# Mutating a minibinder against a pRiA4b ORF-3 family protein

The target is a plasmid pRiA4b ORF-3 family protein from Trebonia kvetii, or possibly one domain of it.

Target sequence: MGGEATPELLADLKSCGHPNAAQVADLFAPEPRTAAVPRSPAGVPARRGPTAANGKLCQLLITMRYVDDPPVWRRVVVPAGITLGELHYVIQDAMGWEDCHLHMFTAGKVTYGVPDGDFMSDDQDEDAVRLSDLLSRKGQKLSYTYDFGDDWDHLVKLEKTLRPGSTEALAAGPVPVCLAGEGACPPEDCGGASGYWNLKEALANPDHDDHEDMLEWLGLDRPGDFNPAAFHLAEVNQRLRA

Starting binder sequence: QKFDLSFRQKRAFRERFKRNYPFMRRQGLLPRGKVLLDRALYSGDAADAAEFLDFIEEVEAERENE

Predicted structure:
């Protein structure tokens, strides 16, 4: 019944049109689906033992579409049983996005997102589907769109699965983990791939008409303070572990 | 009536959202906050910008009471 949130959301938006406390109080209600899921709790045994340790891992190549010079991509390892909602946070951290916009996943003709109803009237719930439900064979892929105004499209491709306890799985270490990548994440709100291309061109040429405006927009003293080619694996993994 | 935020205003909205991100995530407010922010940025309606500002001000007030 998640798709029925649209009428309720519309009512919420009308109430939020400068009315006050009751609407806002509802916004502060905690979402019980938090990461610290001590569910096991309700008398659940502490016996979630080897199943978690025996879970397969997926090595994914996440590529930002339509961005080149350089391309922007990340190779990550995640549990195969991760939900798409959890994968969303992995993609955000791996790329360097700030998670301040809506997103969706697309696999074939099916879309997945957050069941708040605003932009997902036909979307399936991303927390109700696992990565392994969609990607089980090498080369299978899904799309991830971040920011419906800028339309940052990402291709998420399964490169291989790793058996728990294998040399490769042990060498990867605690997951999620980034193994490799290239290119800096574009600045938020820079206008999508074409806006980013224009931004890079304006920054690289001091005689460009927009050169000073782009420095000011980015809050930079010098164009070299933003490097489109920058990729720092340790910083990426620090975000993933946080 | 069309209402366009300048780049500087969009940056200010995003920075304000970002300062409250950990609190909103703990409180389950991210889905609502993202809806309101995206509408404020893209709808061209000043009421949507006002709704985001009302929302984020309440978030900030609740965070200070934590």
């Amino acid at each position: 019944m998640g798709g029925e949130a649209t009428p309720e959301l519309l009512a919420d938006l009308k109430s939020c049109g400068h009315p006050n406390a009751a609407q806002v109080a509802d916004l502060f209600a905690p979402e019980p689906r938090t990461a610290a899921v001590p569910r096991s709790p309700a008398g659940v045994p502490a016996r979630r033992g080897p199943t978690a340790a025996n879970g397969k891992l997926c090595q994914l190549l996440i590529t930002m579409r339509y961005v080149d010079d350089p391309p922007v991509w990340r190779r990550v390892v995640v549990p195969a049983g991760i939900t798409l909602g959890e994968l969303h946070y992995v993609i955000q951290d791996a790329m360097g996005w700030e998670d301040c916009h809506l997103h969706m996943f697309t696999a074939g003709k099916v879309t997945y997102g957050v069941p708040d109803g605003d932009f997902m009237s036909d979307d399936q719930d991303e927390d109700a589907v696992r990565l392994s439900d969609l990607l089980s064979r090498k080369g299978q892929k899904l799309s991830y769109t971040y920011d419906f105004g800028d339309d940052w499209d990402h291709l998420v491709k399964l490169e291989k699965t790793l058996r728990p306890g294998s040399t490769e799985a042990l060498a990867a270490g605690p997951v999620p983990v980034c193994l490799a990548g290239e290119g800096a994440c574009p600045p938020e709100d820079c206008g999508g791939a074409s806006g980013y291309w224009n931004l890079k061109e304006a920054l690289a040429n001091p005689d460009h008409d927009d050169h000073e405006d782009m420095l000011e927009w980015l809050g930079l003293d010098r164009p070299g303070d933003f490097n489109p080619a920058a990729f720092h694996l340790a910083e990426v993994n620090q975000r993933l572990r946080a | 009536q069309k209402f366009d935020l300048s780049f500087r205003q969009k940056r200010a909205f995003r920075e304000r959202f970002k300062r409250n991100y950990p609190f909103m995530r703990r409180q389950g407010l991210l889905p609502r906050g993202k809806v309101l922010l995206d509408r404020a940025l893209y709808s061209g309606d000043a009421a949507d910008a006002a709704e985001f500002l009302d929302f984020i001000e309440e978030v900030e007030a609740e965070r200070e009471n934590e």

All structures and outcomes here are computed predictions, and none has been tested experimentally.

## L30A

The starting binder is the first working design. Its L30, in helix 2, only grazes the target's Y89 and D99. Is L30A predicted to weaken or strengthen binding?

It weakens predicted binding greatly and is dropped. No reliable bound arrangement emerges. Such faint contacts hardly explain this, though the leucine may support the binder's own fold.

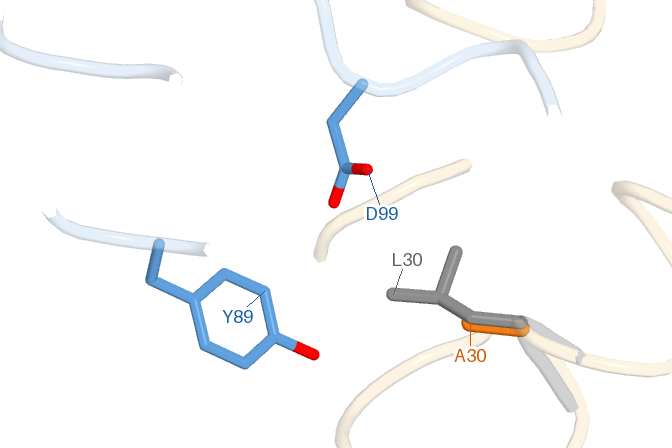
L30A near target Y89 and D99, with the old side chain gray, the new one orange and target residues blue. Dashes in these pictures mark polar contacts in a single prediction; a bond that most other predictions lack is treated as absent in the text.

## R11K

Binder R11, in helix 1, hydrogen-bonds to the backbone of target W217. Is the R11K variant expected to bind worse?

No, it is expected to bind better, and becomes the working design. Lysine keeps both the charge and the hydrogen bond while the binder repositions. The contacts leave the gain unexplained, though a slimmer tip may fit more easily.

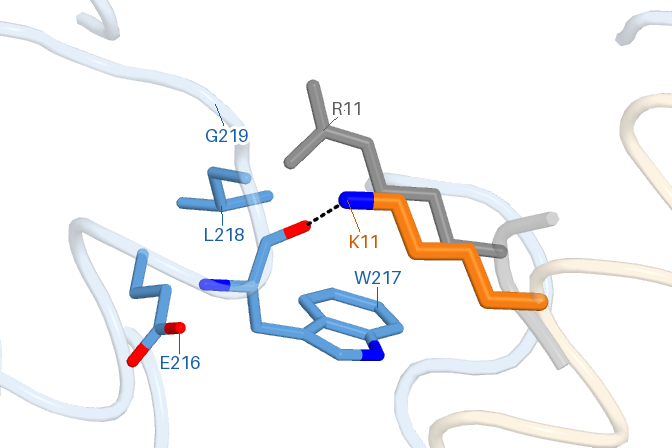
R11K beside target E216, W217, L218 and G219.

## D38L/E62V

Binder D38, in helix 2, lies against target H101 and L102, hydrogen-bonding to H101 and the L102 backbone. Binder E62, in helix 3, has no lasting target contact. Will the modelled grip be looser after D38L/E62V?

Yes, far looser, so neither mutation is kept. The complex cannot be placed with confidence. Leucine's side chain cannot hydrogen-bond, which may matter beside this target loop, but E62V could also contribute.

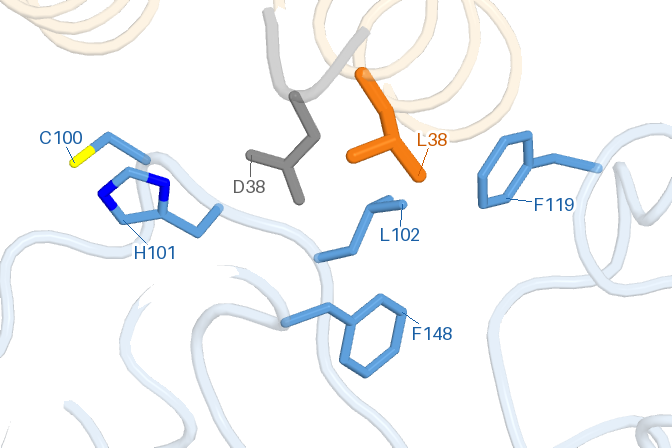
D38L among target C100, H101, L102, F119 and F148.

## V35D/L53I

Binder V35, in helix 2, rests on target L102, and binder L53, in helix 3, brushes target L10. Does V35D/L53I weaken or strengthen predicted binding?

It sharply weakens predicted binding and is discarded. The binder has no dependable position on the target. Pressing a charge against leucine is plausibly costly, although the two mutations are not separated here.

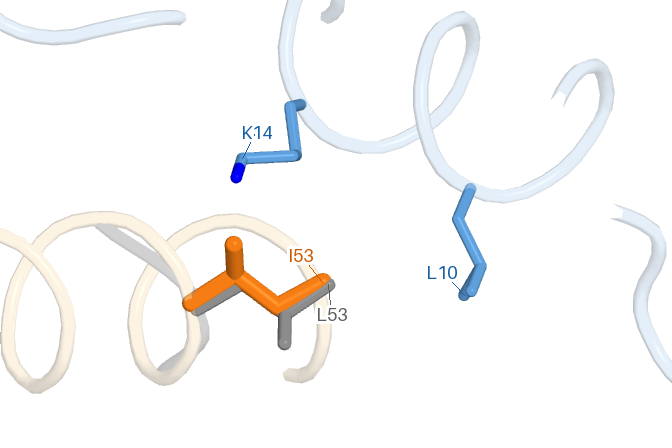
L53I near target L10 and K14.

## D38H/D54R

Binder D38 has its hydrogen bonds to target H101 and L102, while binder D54, in helix 3, makes no consistent target contact. Is this variant predicted to bind worse?

No, the prediction improves, and both mutations enter the working design. The binder shifts, and its H38 nestles against target L102, F119 and F148. The old hydrogen bonds go, as do the contacts of binder V35 with target L102 and binder Y42 with target H101. A polar ring may suit this aromatic patch. Binder R54 stays off the interface, but an indirect contribution is possible.

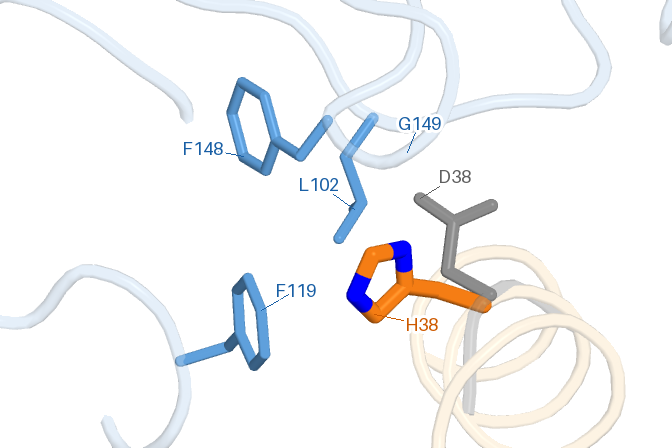
D38H beside target L102, F119, F148 and G149.

## A50E

Binder A50, in helix 3, has no regular contact with the target. Will the target be held less tightly in the model after A50E?

No, about as tightly in the model, and the working design is unchanged. The binder moves, but the glutamate finds no steady partner either, which probably explains why its charge matters little.

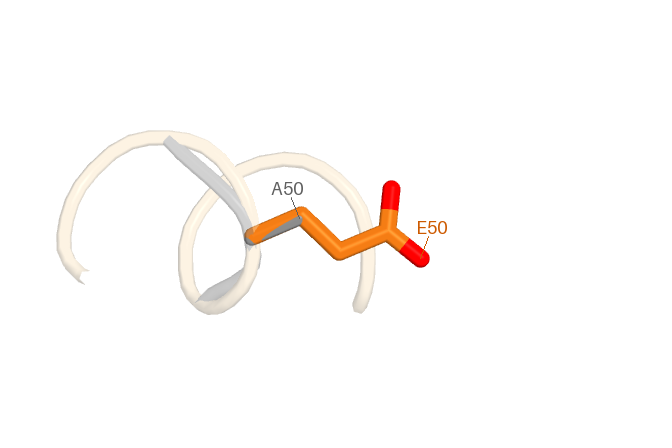
A50E, with no target residue close enough to draw.

## D4R/S6T/Y21Q/K34R

Binder D4 and S6, in the opening loop, do not engage the target. Binder Y21, in helix 1, leans on target D99 and hydrogen-bonds to it. Binder K34, in helix 2, forms a salt bridge with D99 and lies along target H101 and L102. Do these mutations weaken or strengthen computed binding?

They weaken computed binding severely, and none is retained. No trustworthy complex results. Changing both partners of target D99 may disturb the fit even with the positive charge preserved, but no single mutation can be blamed.

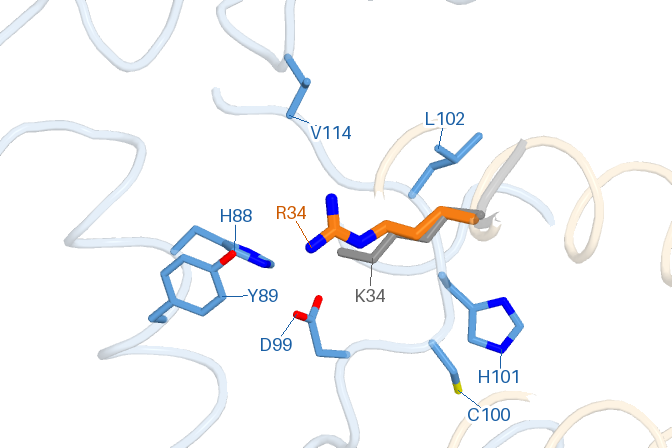
K34R near target Y89, D99, H101 and L102.

## K34L

Here binder K34 changes alone, from the lysine that pairs with target D99 and runs along H101 and L102. Is the K34L variant expected to bind worse?

Yes, it is expected to bind much worse, so lysine stays. The model finds no convincing placement. Leucine is shorter and uncharged, suggesting that this site needs lysine's reach and its salt bridge.

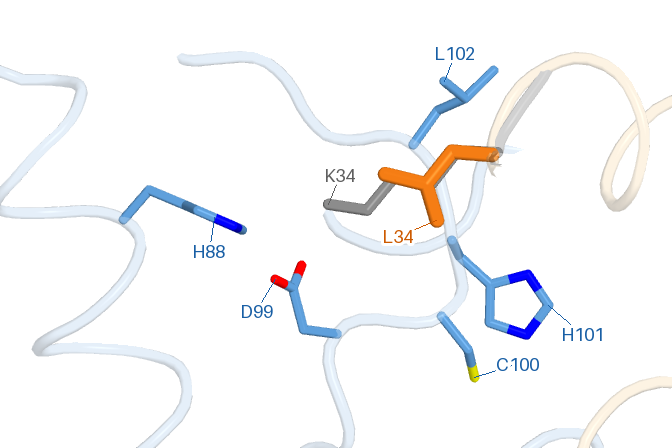
K34L near target H88, D99, C100, H101 and L102.

## A49V/A50E

Neither binder alanine, both in helix 3, touches the target consistently. Will predicted binding be less tight after A49V/A50E?

Yes, predicted binding loosens, and the pair is set aside. The binder shifts, with both positions still off the interface. Since A50E alone is neutral, A49V is the likelier cause. The contacts offer no reason, but branched valine generally suits a helix less well than alanine.

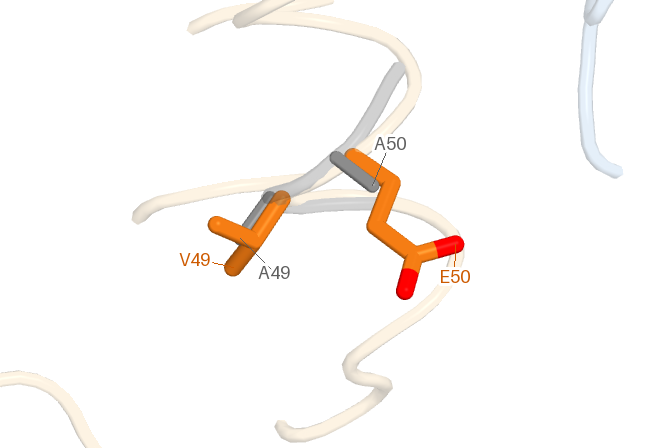
A49V and A50E, with no target residue close enough to draw.

## K11Y/R25I/A46K/R54K

In helix 1, binder K11 hydrogen-bonds to the target's W217 backbone and binder R25 rests against target Y89. Binder A46 and R54, in helix 3, lack stable target contacts. Is this set predicted to weaken or strengthen binding?

It weakens predicted binding drastically and is not adopted. The binding geometry becomes uncertain. Replacing two long, basic interface residues could be responsible, though their effects cannot be separated from the other changes.

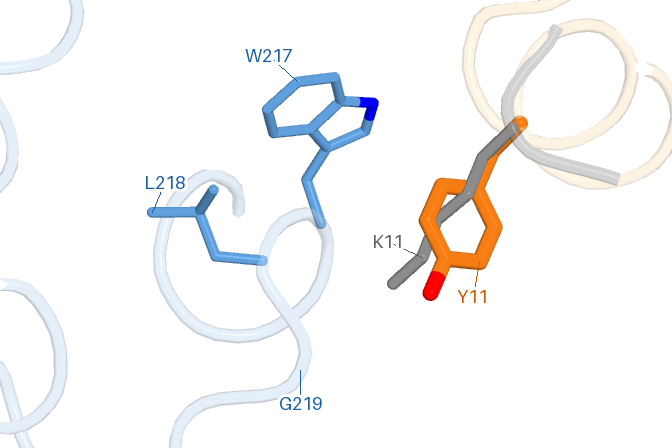
K11Y beside target W217, L218 and G219.

## D4V/R8L/Q9R/K11S

Binder R8, in helix 1, forms a salt bridge with target E216, next to where binder K11 meets target W217. Binder D4 and Q9 have no persistent partners on the target. Is this variant going to bind worse in the model?

Yes, far worse in the model, and it is abandoned. No credible docking remains. Leucine cannot make the salt bridge and serine may not reach the backbone, so together they may release this end of the helix.

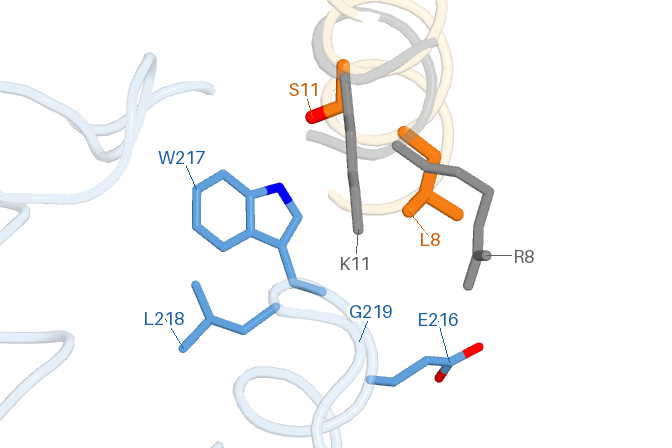
R8L and K11S near target E216, W217, L218 and G219.

## A50M/L53I

Binder A50 and L53, in helix 3, have no steady target contacts in the working design. Is the target expected to be bound less tightly after A50M/L53I?

Yes, less tightly by prediction, so both are left out. In a shifted arrangement, binder M50 meets target L13 and K14, and binder I53 meets target L10 and L13. Binder F13 and R16 also reach target L9 and E4, respectively. These added contacts do not explain the decline, but engaging the target's N-terminal region may compromise the fit elsewhere.

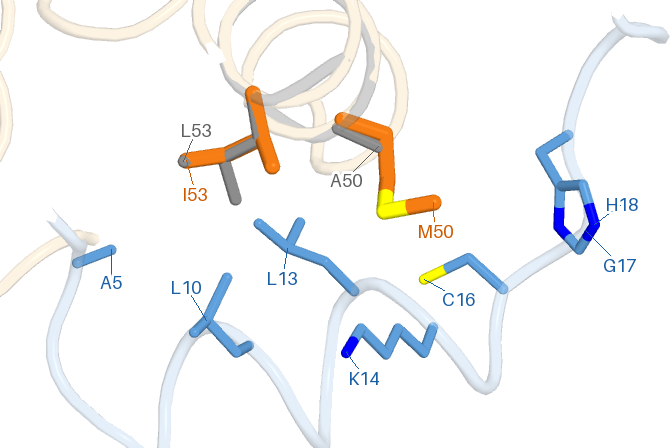
A50M and L53I near target L10, L13 and K14.

## F17M/H38Y

Binder F17, in helix 1, presses on target C100, and binder H38 sits against target L102, F119 and F148. Does F17M/H38Y weaken or strengthen modelled binding?

It weakens modelled binding greatly and is rejected. Binder Y38 keeps the histidine's neighbors, but M17 only skims target C100, which binder K34 now touches as the binder shifts. Losing the phenyl ring's cover of C100 may hurt, as may the bulkier tyrosine.

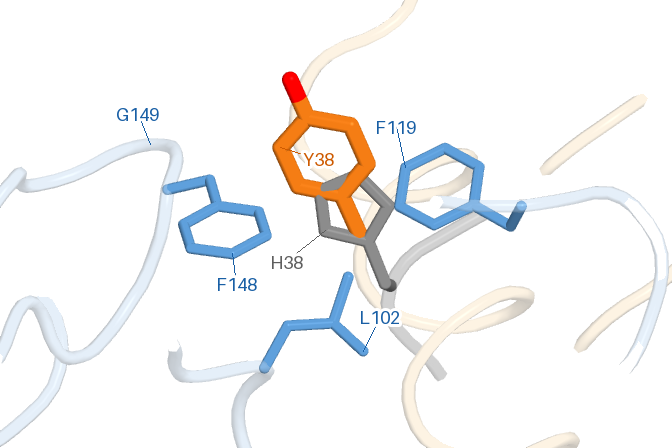
H38Y beside target L102, F119, F148 and G149.

## Q27R/P31Y/A50E/E62A

Binder P31, in helix 2, contacts target V114. Binder Q27, in helix 1, and A50 and E62, in helix 3, have no enduring target contacts. Is this variant predicted to bind worse?

No, it is predicted to bind better, and all four mutations join the working design. With the binder resettled, Y31 spreads across target L102, V114 and D116. Binder R27 lightly touches target L27 and E31, binder A62 grazes target F28, and binder E50 remains free. Tyrosine's broad ring and polar tip plausibly suit this mixed surface, though its contribution is not isolated.

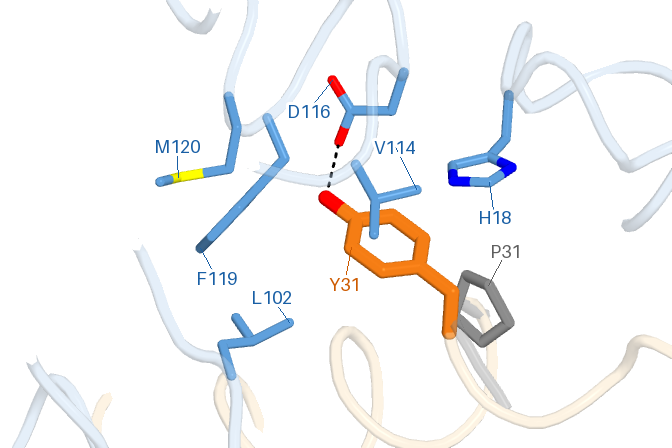
P31Y near target L102, V114, D116 and F119.

## R8Y/R14L/K18R/Y31W

In helix 1, binder R8 pairs with target E216, and binder K18 with target E98. Binder R14 forms salt bridges with target E98 and D189 while lying against C100 and E188. Binder Y31 covers target L102, V114 and D116. Will the computed hold be less tight after these mutations?

Yes, the computed hold is far weaker, and none is carried forward. The binder cannot be located reliably. Removing two arginines from an acidic surface is a likely cause, leaving the individual effects of K18R and Y31W unknown.

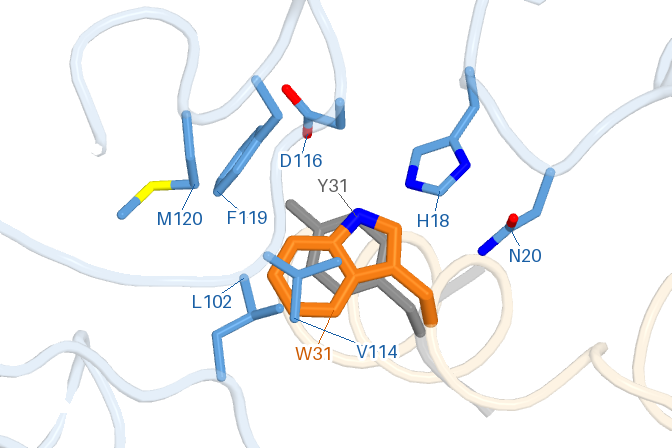
Y31W near target L102, V114, D116, F119 and M120.

## K18V/L37F

Binder K18 lies against target E98 and forms a salt bridge with it, and binder L37, in helix 2, touches target C100. Is K18V/L37F expected to weaken or strengthen binding?

It strengthens predicted binding, giving a new working design. Binder V18 still touches target E98, without the salt bridge, and binder F37 spans target C100 and H101. The binder adjusts, bringing its K34 onto C100 too. Fuller coverage of this loop may outweigh the lost charge pair, though either mutation could drive the gain.

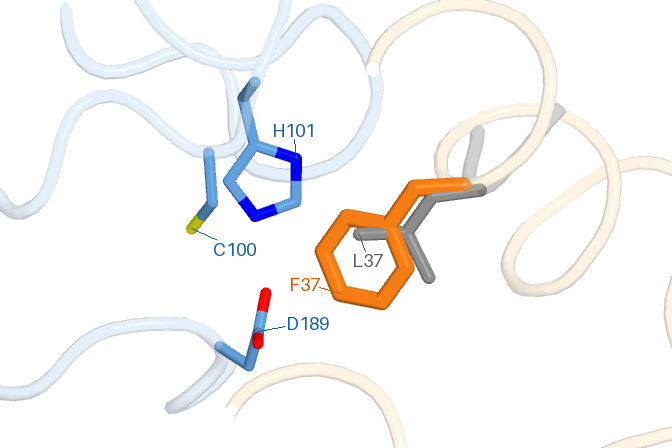
L37F beside target C100, H101 and D189.

## The resulting design

The best design overall carries R11K, K18V, Q27R, P31Y, L37F, D38H, A50E, D54R and E62A. It is predicted to bind far better than the starting binder, with a confidently modelled interface.

Final binder sequence: QKFDLSFRQKKAFRERFVRNYPFMRRRGLLYRGKVLFHRALYSGDAADAEEFLRFIEEVEAARENE

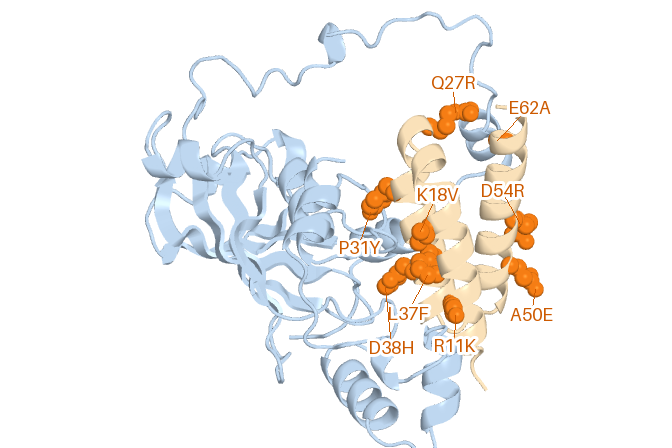
The final complex, with the target pale blue, the binder pale orange and side chains that differ from the start as orange spheres.

## What the predictions favor

The predictions favor a binder that wraps the target loop from E98 to L102. Binder K34 and Y21 hold target D99 through a salt bridge and a hydrogen bond, and phenylalanines at binder positions 17 and 37 cover target C100. Helix 1 needs long, basic side chains: R8 for target E216, K11 for the target's W217 backbone, and R14 for target E98 and D189. Binder position 18 can do without its charge, at least alongside F37.

Around target L102, the favored binder residues are tyrosine at 31, a small nonpolar side chain at 35 and histidine at 38. At the edges, binder F7 meets target W217, R25 meets target Y89, and Y42 hydrogen-bonds to target D147. Binder L29, F55, E58 and V59 gather around target F28.

The clearest changes to avoid are L30A and K34L, each very damaging alone in the predictions, followed by A49V, which is implicated indirectly. Evidence from combined mutations also argues against stripping helix 1 of its charges at 8, 11 and 14, placing an acid at 35, or using leucine or tyrosine at 38. Extra contacts with the target's N-terminal region bring no predicted benefit in the variant that makes them.